Biochemist: The target is a STAS domain-containing protein from a Xanthomonadales bacterium: MEVKSADYRVGAEEGANTVSLEGTLRLNGADEYQPIQQLLDEVLARASGGECCWDLRQLQFLNSSGINMLYQLVIKARRMGNVQMRVIGSKDVAWQSKSLANMTRFMPGLELVLE

The starting design is a 94-residue minibinder: DDIIEKLIEILKEEGDEVDEYFENLEKDDAILLVDIIAENTKDQLDELRDNPNLSEKQKEDILDNIEDNFKNFKKIVKKFDLEEYFSFFIEILQ

Co-folded model of the target and the binder:
């Protein structure tokens, strides 16, 4: 599964529980993010009873609508109650440290790894 | 500055519908989400005001994110009847 353009790529291998978000995501509102939200939601749903991982190490920019989409998916994961969330980010990308740490406020059991 | 004035104008716009994406959000989670959005918006505004080294591209990106955050904040506040947060949010930004 993959959603991409010239500026970004969001993808997961068939049957994989890891989604990679890469590049620059500056989409205008929830409607434009819907294909990406659907990909993330599908991977989250198939990870039920197991682990779901978001790899954000190559995501250089994510606008506010994008981070809010991720927060709501983290809330959904907590409400499912049977998924171990892991988020891998980069210390070298300035926005990630605080914005990704906020995810643990929604889901205390989420494992955040900043490399 | 001009950003606070623009945010106030966005707040006064009426007739916005809540996106279905927020439809499954519980009130306790919505309160936390608006709090985080307010924190992020204040951090971005402080960076815009306090960092003299921002490029024009970086300034445009920050301004776009502030507007986007505020529009999302407004939608959530109206969906969950949290309108008291409007004045609190504006006060924090000043």
């Amino acid at each position: 599964m993959e959603v991409k353009s010239a500026d970004y790529r969001v993808g997961a291998e068939e049957g994989a529980n890891t989604v990679s978000l890469e590049g620059t995501l500056r989409l205008n509102g929830a409607d434009e993010y819907q294909p990406i939200q659907q990909l993330l939601d599908e991977v989250l749903a198939r990870a039920s009873g197991g682990e779901c991982c978001w790899d954000l190490r190559q995501l250089q920019f994510l606008n506010s609508s994008g981070i809010n989409m991720l927060y709501q998916l983290v809330i959904k994961a907590r409400r499912m109650g049977n998924v171990q969330m892991r988020v891998i980010g980069s210390k070298d990308v300035a926005w990630q440290s605080k914005s990704l740490a906020n995810m643990t406020r929604f889901m205390p059991g989420l494992e955040l790894v900043l490399e | 500055d001009d950003i606070i004035e623009k945010l106030i104008e966005i707040l006064k716009e009426e007739g916005d519908e809540v996106d279905e994406y927020f439809e499954n959000l519980e009130k306790d989670d919505a309160i936390l989400l608006v709090d985080i959005i307010a924190e992020n918006t204040k951090d971005q505004l402080d960076e815009l005001r306090d960092n003299p080294n921002l490029s024009e591209k970086q300034k445009e990106d920050i301004l776009d994110n502030i507007e986007d955050n505020f529009k999302n904040f407004k939608k959530i506040v109206k969906k969950f009847d949290l309108e008291e947060y409007f004045s609190f949010f504006i006060e924090i930004l000043q």

What is the site like?

Structural biologist: It is mostly helical. The target's Tyr71, Ile75 and Phe106 form a hydrophobic patch, flanked by the basic Arg78, Arg79, Lys98 and Arg105. The binder meets this with a loop and helix 2, while its helix 3 lies against the target's Arg26, Ser64 and Ser65. All structures and binding effects here are predicted, not measured.

Biochemist: Each trial edits the incumbent, the best binder so far. Describe how Glu26→Arg/Asp29→Ala/Glu39→Phe binds compared with the start.

Structural biologist: It is predicted to bind far more weakly. The three acids formed salt bridges with the target's Arg79, Arg78 and Arg105 respectively, and the variant has no reliable placement on the target. Removing them together while adding a positive charge probably suits this basic surface poorly, but no single edit can be blamed.

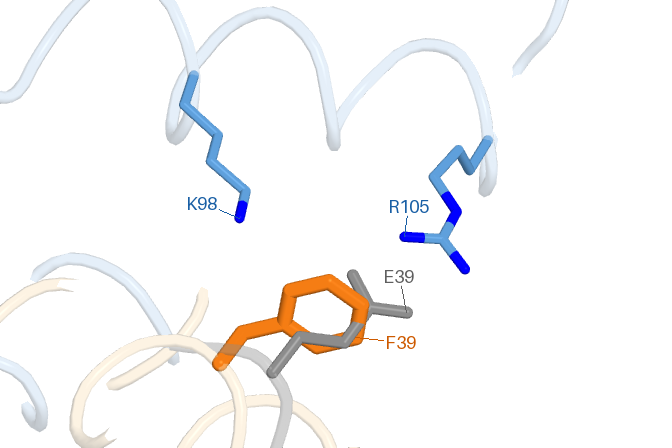
Glu39→Phe, overlaid on the earlier design's pose near the target's Lys98 and Arg105, with the old side chain gray, the new one orange and target residues blue. Dashes in these pictures mark polar contacts in a single prediction; the description keeps to bonds found in a majority of the models.

Biochemist: True or false: Lys57→Arg would boost affinity.

Structural biologist: True, predicted affinity goes up, making this the incumbent. Either side chain on helix 3 puts a positive charge near the target's Arg26, but arginine also packs against it, perhaps because flat guanidinium groups can stack. The binder's Asn69 gains a hydrogen bond to the target's Asn68, though some bonds to the target's Ser65 go.

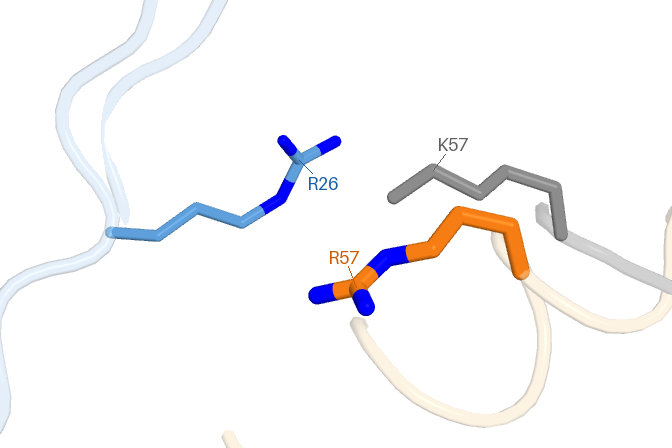
Lys57→Arg beside the target's Arg26.

Biochemist: Characterise the binding outcome of Ile36→Asp.

Structural biologist: Impaired binding, as modelled. This isoleucine on helix 2 rests against the target's Tyr71, Asn102, Arg105 and Phe106. Aspartate keeps the Tyr71 contact and hydrogen-bonds to Asn102, but gives up the others. A charge in this largely hydrophobic spot probably costs more than the bond repays.

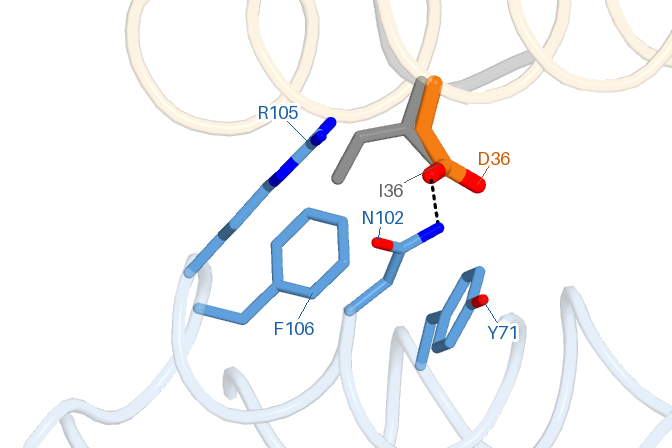
Ile36→Asp among the target's Tyr71, Asn102, Arg105 and Phe106.

Biochemist: How does Leu32→Tyr bind compared with the incumbent?

Structural biologist: More weakly, in the prediction. One helical turn from position 36, tyrosine retains leucine's packing against the target's Arg105 and Phe106 and adds a hydrogen bond to the Arg105 backbone. The binder's Asn24 loses its backbone bond to the target's Arg79, but other contacts form, so the cause is unclear.

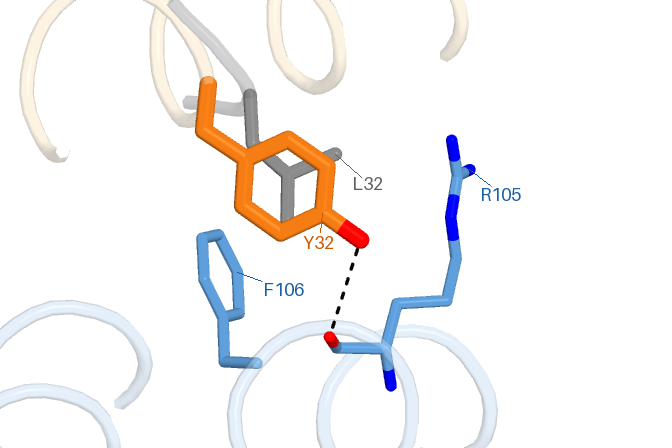
Leu32→Tyr against the target's Arg105 and Phe106.

Biochemist: True or false: Ile36→Val would raise affinity.

Structural biologist: True, computed affinity rises, and the valine is carried forward. It touches the same target residues as isoleucine, while the binder's Asn40 gains a hydrogen bond to the target's Asn102 and the loop's contacts shift. Unlike aspartate, valine stays hydrophobic, and being one carbon smaller than isoleucine may let the helix settle better.

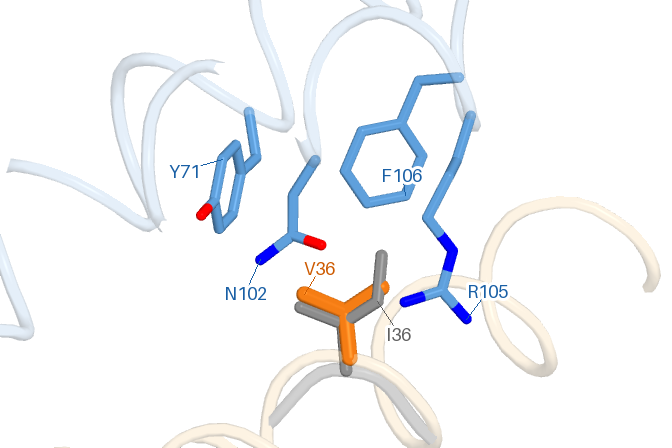
Ile36→Val among the target's Tyr71, Asn102, Arg105 and Phe106.

Biochemist: Characterise the outcome of Asn40→Glu/Asn72→Ile.

Structural biologist: Improved predicted binding, so both join the incumbent. On helix 2, the longer Glu40 trades the bond to the target's Asn102 for a hydrogen bond and packing with its Tyr71. On helix 3, Asn72 only grazed the target's Ser65 and Asn68, whereas isoleucine sits against that Asn68. Either edit could supply the gain.

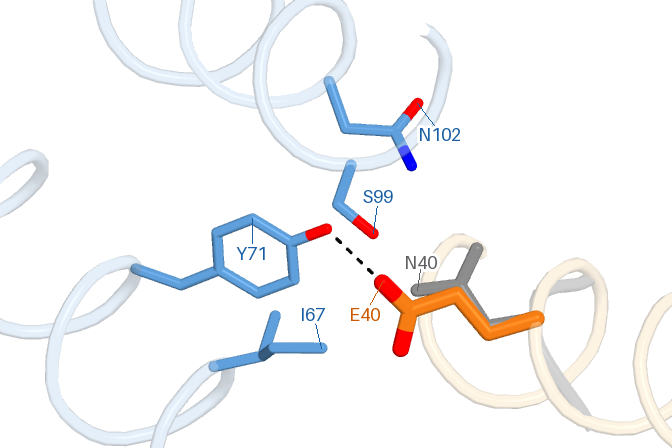
Asn40→Glu near the target's Ile67, Tyr71, Ser99 and Asn102.

Biochemist: Describe how the Glu20→Phe/Tyr21→Glu/Asp68→Thr variant binds.

Structural biologist: It is expected to bind more tightly, and becomes the incumbent. In the loop, Glu20 merely brushed the target's Ala30, but phenylalanine lies across its Gly29, Ala30, Ser65 and Met69. Position 21 gives up its contact with the target's Gln37. On helix 3, Thr68 nestles against the target's Ser64 and Ser65, which aspartate hardly reached. Burying more nonpolar surface plausibly helps, though the edits cannot be credited separately.

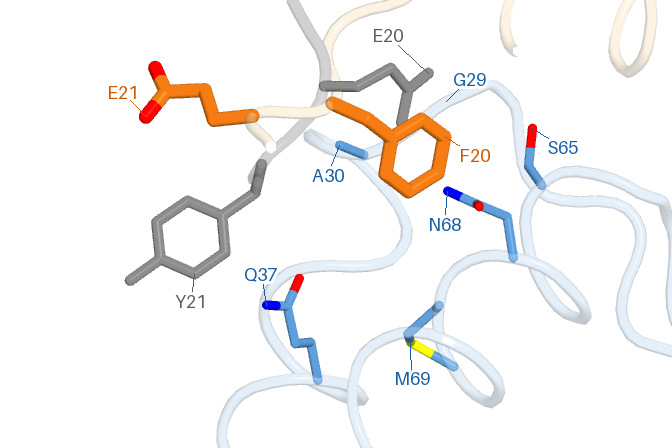
Glu20→Phe/Tyr21→Glu near the target's Gly29, Ala30, Gln37, Ser65 and Met69.

Biochemist: True or false: Ile37→His would strengthen binding.

Structural biologist: False; predicted affinity goes down. By now Ile37, on helix 2, has no lasting target contact. Histidine touches and hydrogen-bonds to the target's Asn68, but the binder's Val36 loses contact with the target's Arg105. The ring may nudge the helix out of its better fit.

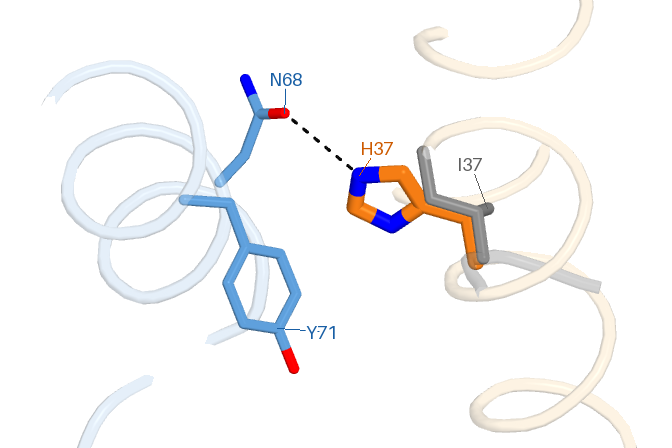
Ile37→His near the target's Asn68 and Tyr71.

Biochemist: Characterise the outcome of Asn65→Asp/Asn69→Leu.

Structural biologist: Greatly impaired binding, as computed. Both sit on helix 3, facing the target's Ser64. Aspartate retains asparagine's hydrogen bonds to that serine and its packing there and on the target's Asn63. Leucine can only touch Ser64, where Asn69 hydrogen-bonded. The binder's Phe20 and Asp43 also lose packing on the target's Met69 and Lys98 respectively. The lost bond or the added charge could be responsible.

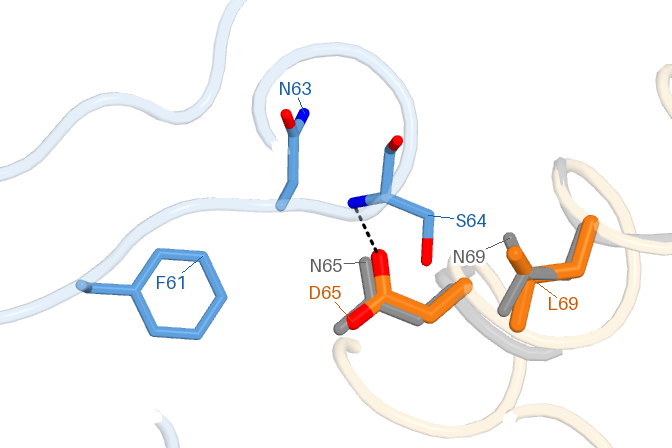
Asn65→Asp/Asn69→Leu near the target's Phe61, Asn63 and Ser64.

Biochemist: How does Ile37→His/Asn65→Asp compare with the incumbent?

Structural biologist: It is predicted to bind far more weakly. His37 behaves as it did alone, and Asp65 again preserves asparagine's contacts. Since histidine alone cost less, the aspartate appears harmful, at least in this pairing. The contacts don't show why, but partly burying a charge against neutral residues may be expensive.

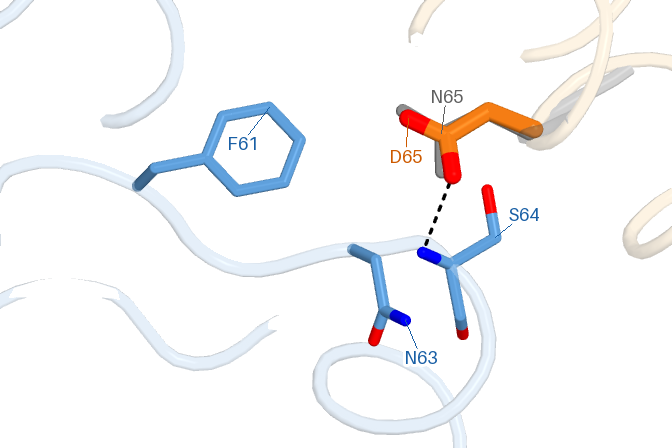
Asn65→Asp near the target's Phe61, Asn63 and Ser64.

Biochemist: True or false: Asn24→Gln/Glu26→Asp would boost affinity.

Structural biologist: False; modelled affinity stays about level, so the incumbent stands. In the loop, Gln24 keeps the backbone hydrogen bond to the target's Arg79. The shorter Asp26 loses packing on Arg79 but keeps the salt bridge, and the binder's Asp29 adds another. Such conservative changes seem to leave the arrangement largely intact.

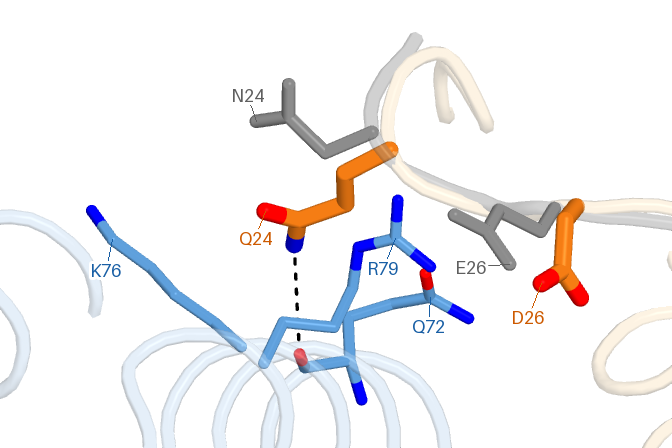
Asn24→Gln/Glu26→Asp near the target's Gln72, Lys76 and Arg79.

Biochemist: Characterise the outcome of Gly15→Ser/Ile37→His/Ala38→Arg.

Structural biologist: Impaired binding is predicted. Loop position 15 and helix 2 position 38 make no consistent target contact before or after. His37 again bonds to the target's Asn68 and now also touches its Tyr71, while the binder's Phe20 slips off the target's Met69. The histidine could account for the decline, given its result alone.

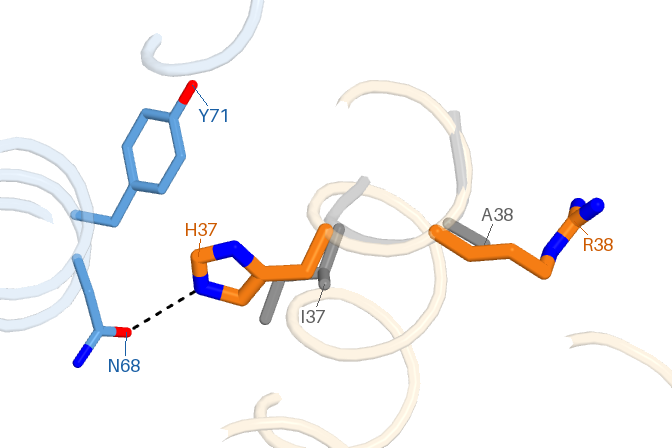
Ile37→His/Ala38→Arg near the target's Asn68 and Tyr71.

Biochemist: Describe how the Lys78→Arg variant binds.

Structural biologist: Much as the incumbent does, by prediction, so it is not adopted. Neither side chain at this helix 3 position engages the target. The same swap at position 57 had a target partner within reach, which probably explains the difference.

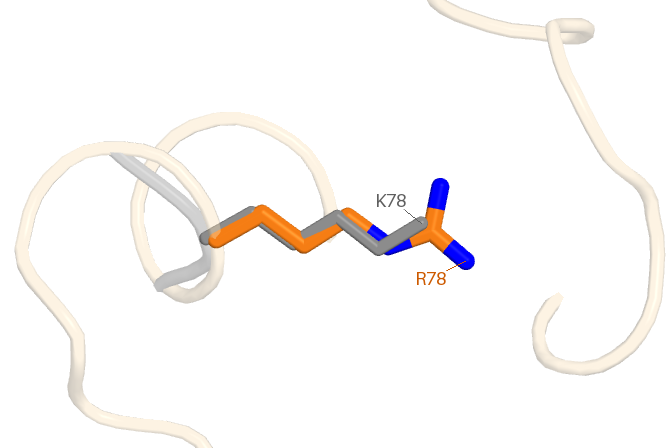
Lys78→Arg, with no target residue close enough to be drawn.

Biochemist: True or false: Glu26→Ile would raise affinity.

Structural biologist: False; computed affinity hardly moves, and glutamate stays. Isoleucine gives up the salt bridge to the target's Arg79 and only skims that residue. This loop ion pair seems dispensable alone, perhaps because water competes for both charges.

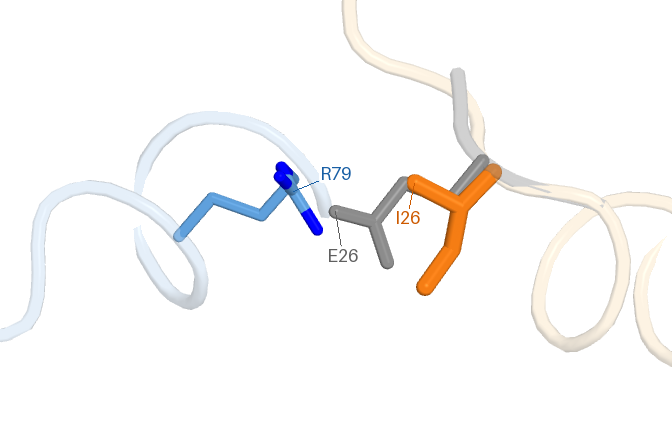
Glu26→Ile beside the target's Arg79.

Biochemist: Characterise the outcome of Glu39→Gln.

Structural biologist: Essentially unchanged predicted binding, and the incumbent remains. Glutamine loses the salt bridge to the target's Arg105 and just brushes its Lys98. The binder's Asp35, a turn away on helix 2, pairs with Arg105 instead, which may compensate.

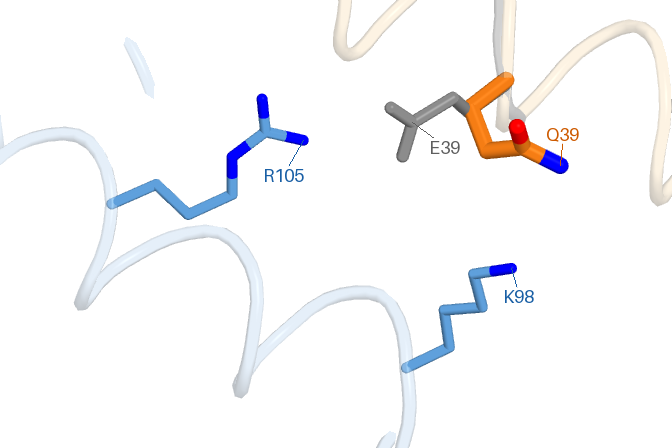
Glu39→Gln near the target's Lys98 and Arg105.

Biochemist: How does Asp29→Asn bind compared with the incumbent?

Structural biologist: About equally, as modelled, so it is not kept. Aspartate on helix 2 paired with the target's Arg78 and leaned on its Ile75; asparagine only grazes the target's Ile75 and Phe106. The binder's Leu25 and Leu33 lose some packing, while its Asn24 gains contact with the target's Lys76. Each acid changed in the first trial can thus be neutralised singly. That loss may reflect their joint removal or the particular replacements.

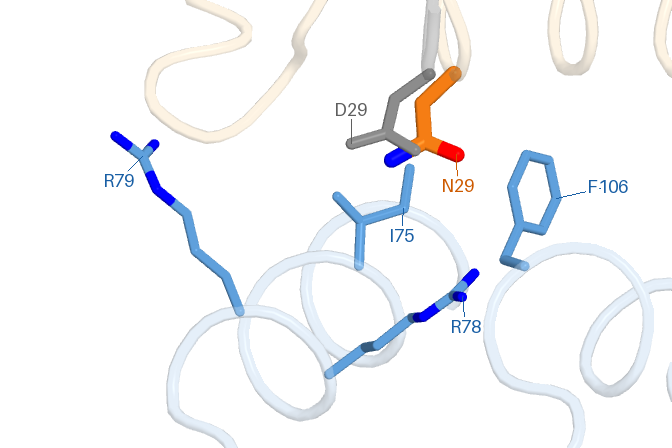
Asp29→Asn near the target's Ile75, Arg78, Arg79 and Phe106.

Biochemist: Which design is best overall?

Structural biologist: The one carrying Glu20→Phe/Tyr21→Glu/Ile36→Val/Asn40→Glu/Lys57→Arg/Asp68→Thr/Asn72→Ile. It is predicted to bind far more tightly than the start, with a confidently modelled interface: DDIIEKLIEILKEEGDEVDFEFENLEKDDAILLVDVIAEETKDQLDELRDNPNLSERQKEDILDNIETNFKIFKKIVKKFDLEEYFSFFIEILQ

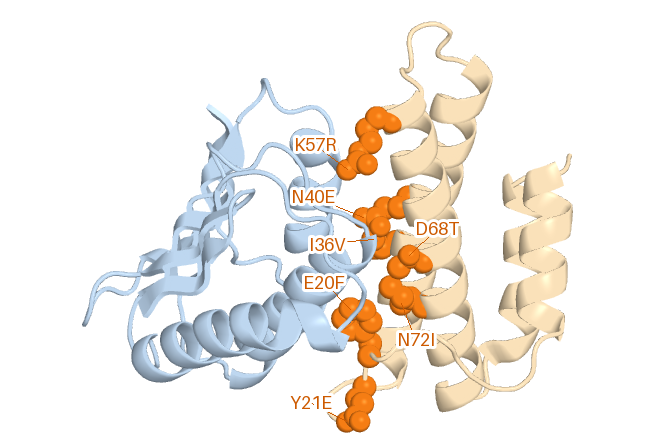
The final complex, with the target pale blue, the binder pale orange and side chains that differ from the start as orange spheres.

Biochemist: What does this target want from a binder?

Structural biologist: The predictions favor compact hydrophobic side chains over the target's Tyr71, Ile75 and Phe106, supplied by the binder's Leu25, Leu32, Leu33 and especially Val36. They favor arginine at binder position 57, against the target's Arg26, and neutral hydrogen-bonding asparagines at 65 and 69, facing the target's Ser64. The binder's aromatic Phe20, acidic Glu40 and branched Thr68 and Ile72 add packing, though each arrived with other edits.

Acids at binder positions 26, 29 and 39 complement the target's arginines; any one can go, but the predictions warn against replacing all three together. They also disfavor aspartate at 36 or 65, tyrosine at 32 and histidine at 37. An extra hydrogen bond does not ensure tighter predicted binding here: fit and suitable chemistry appear to count for more.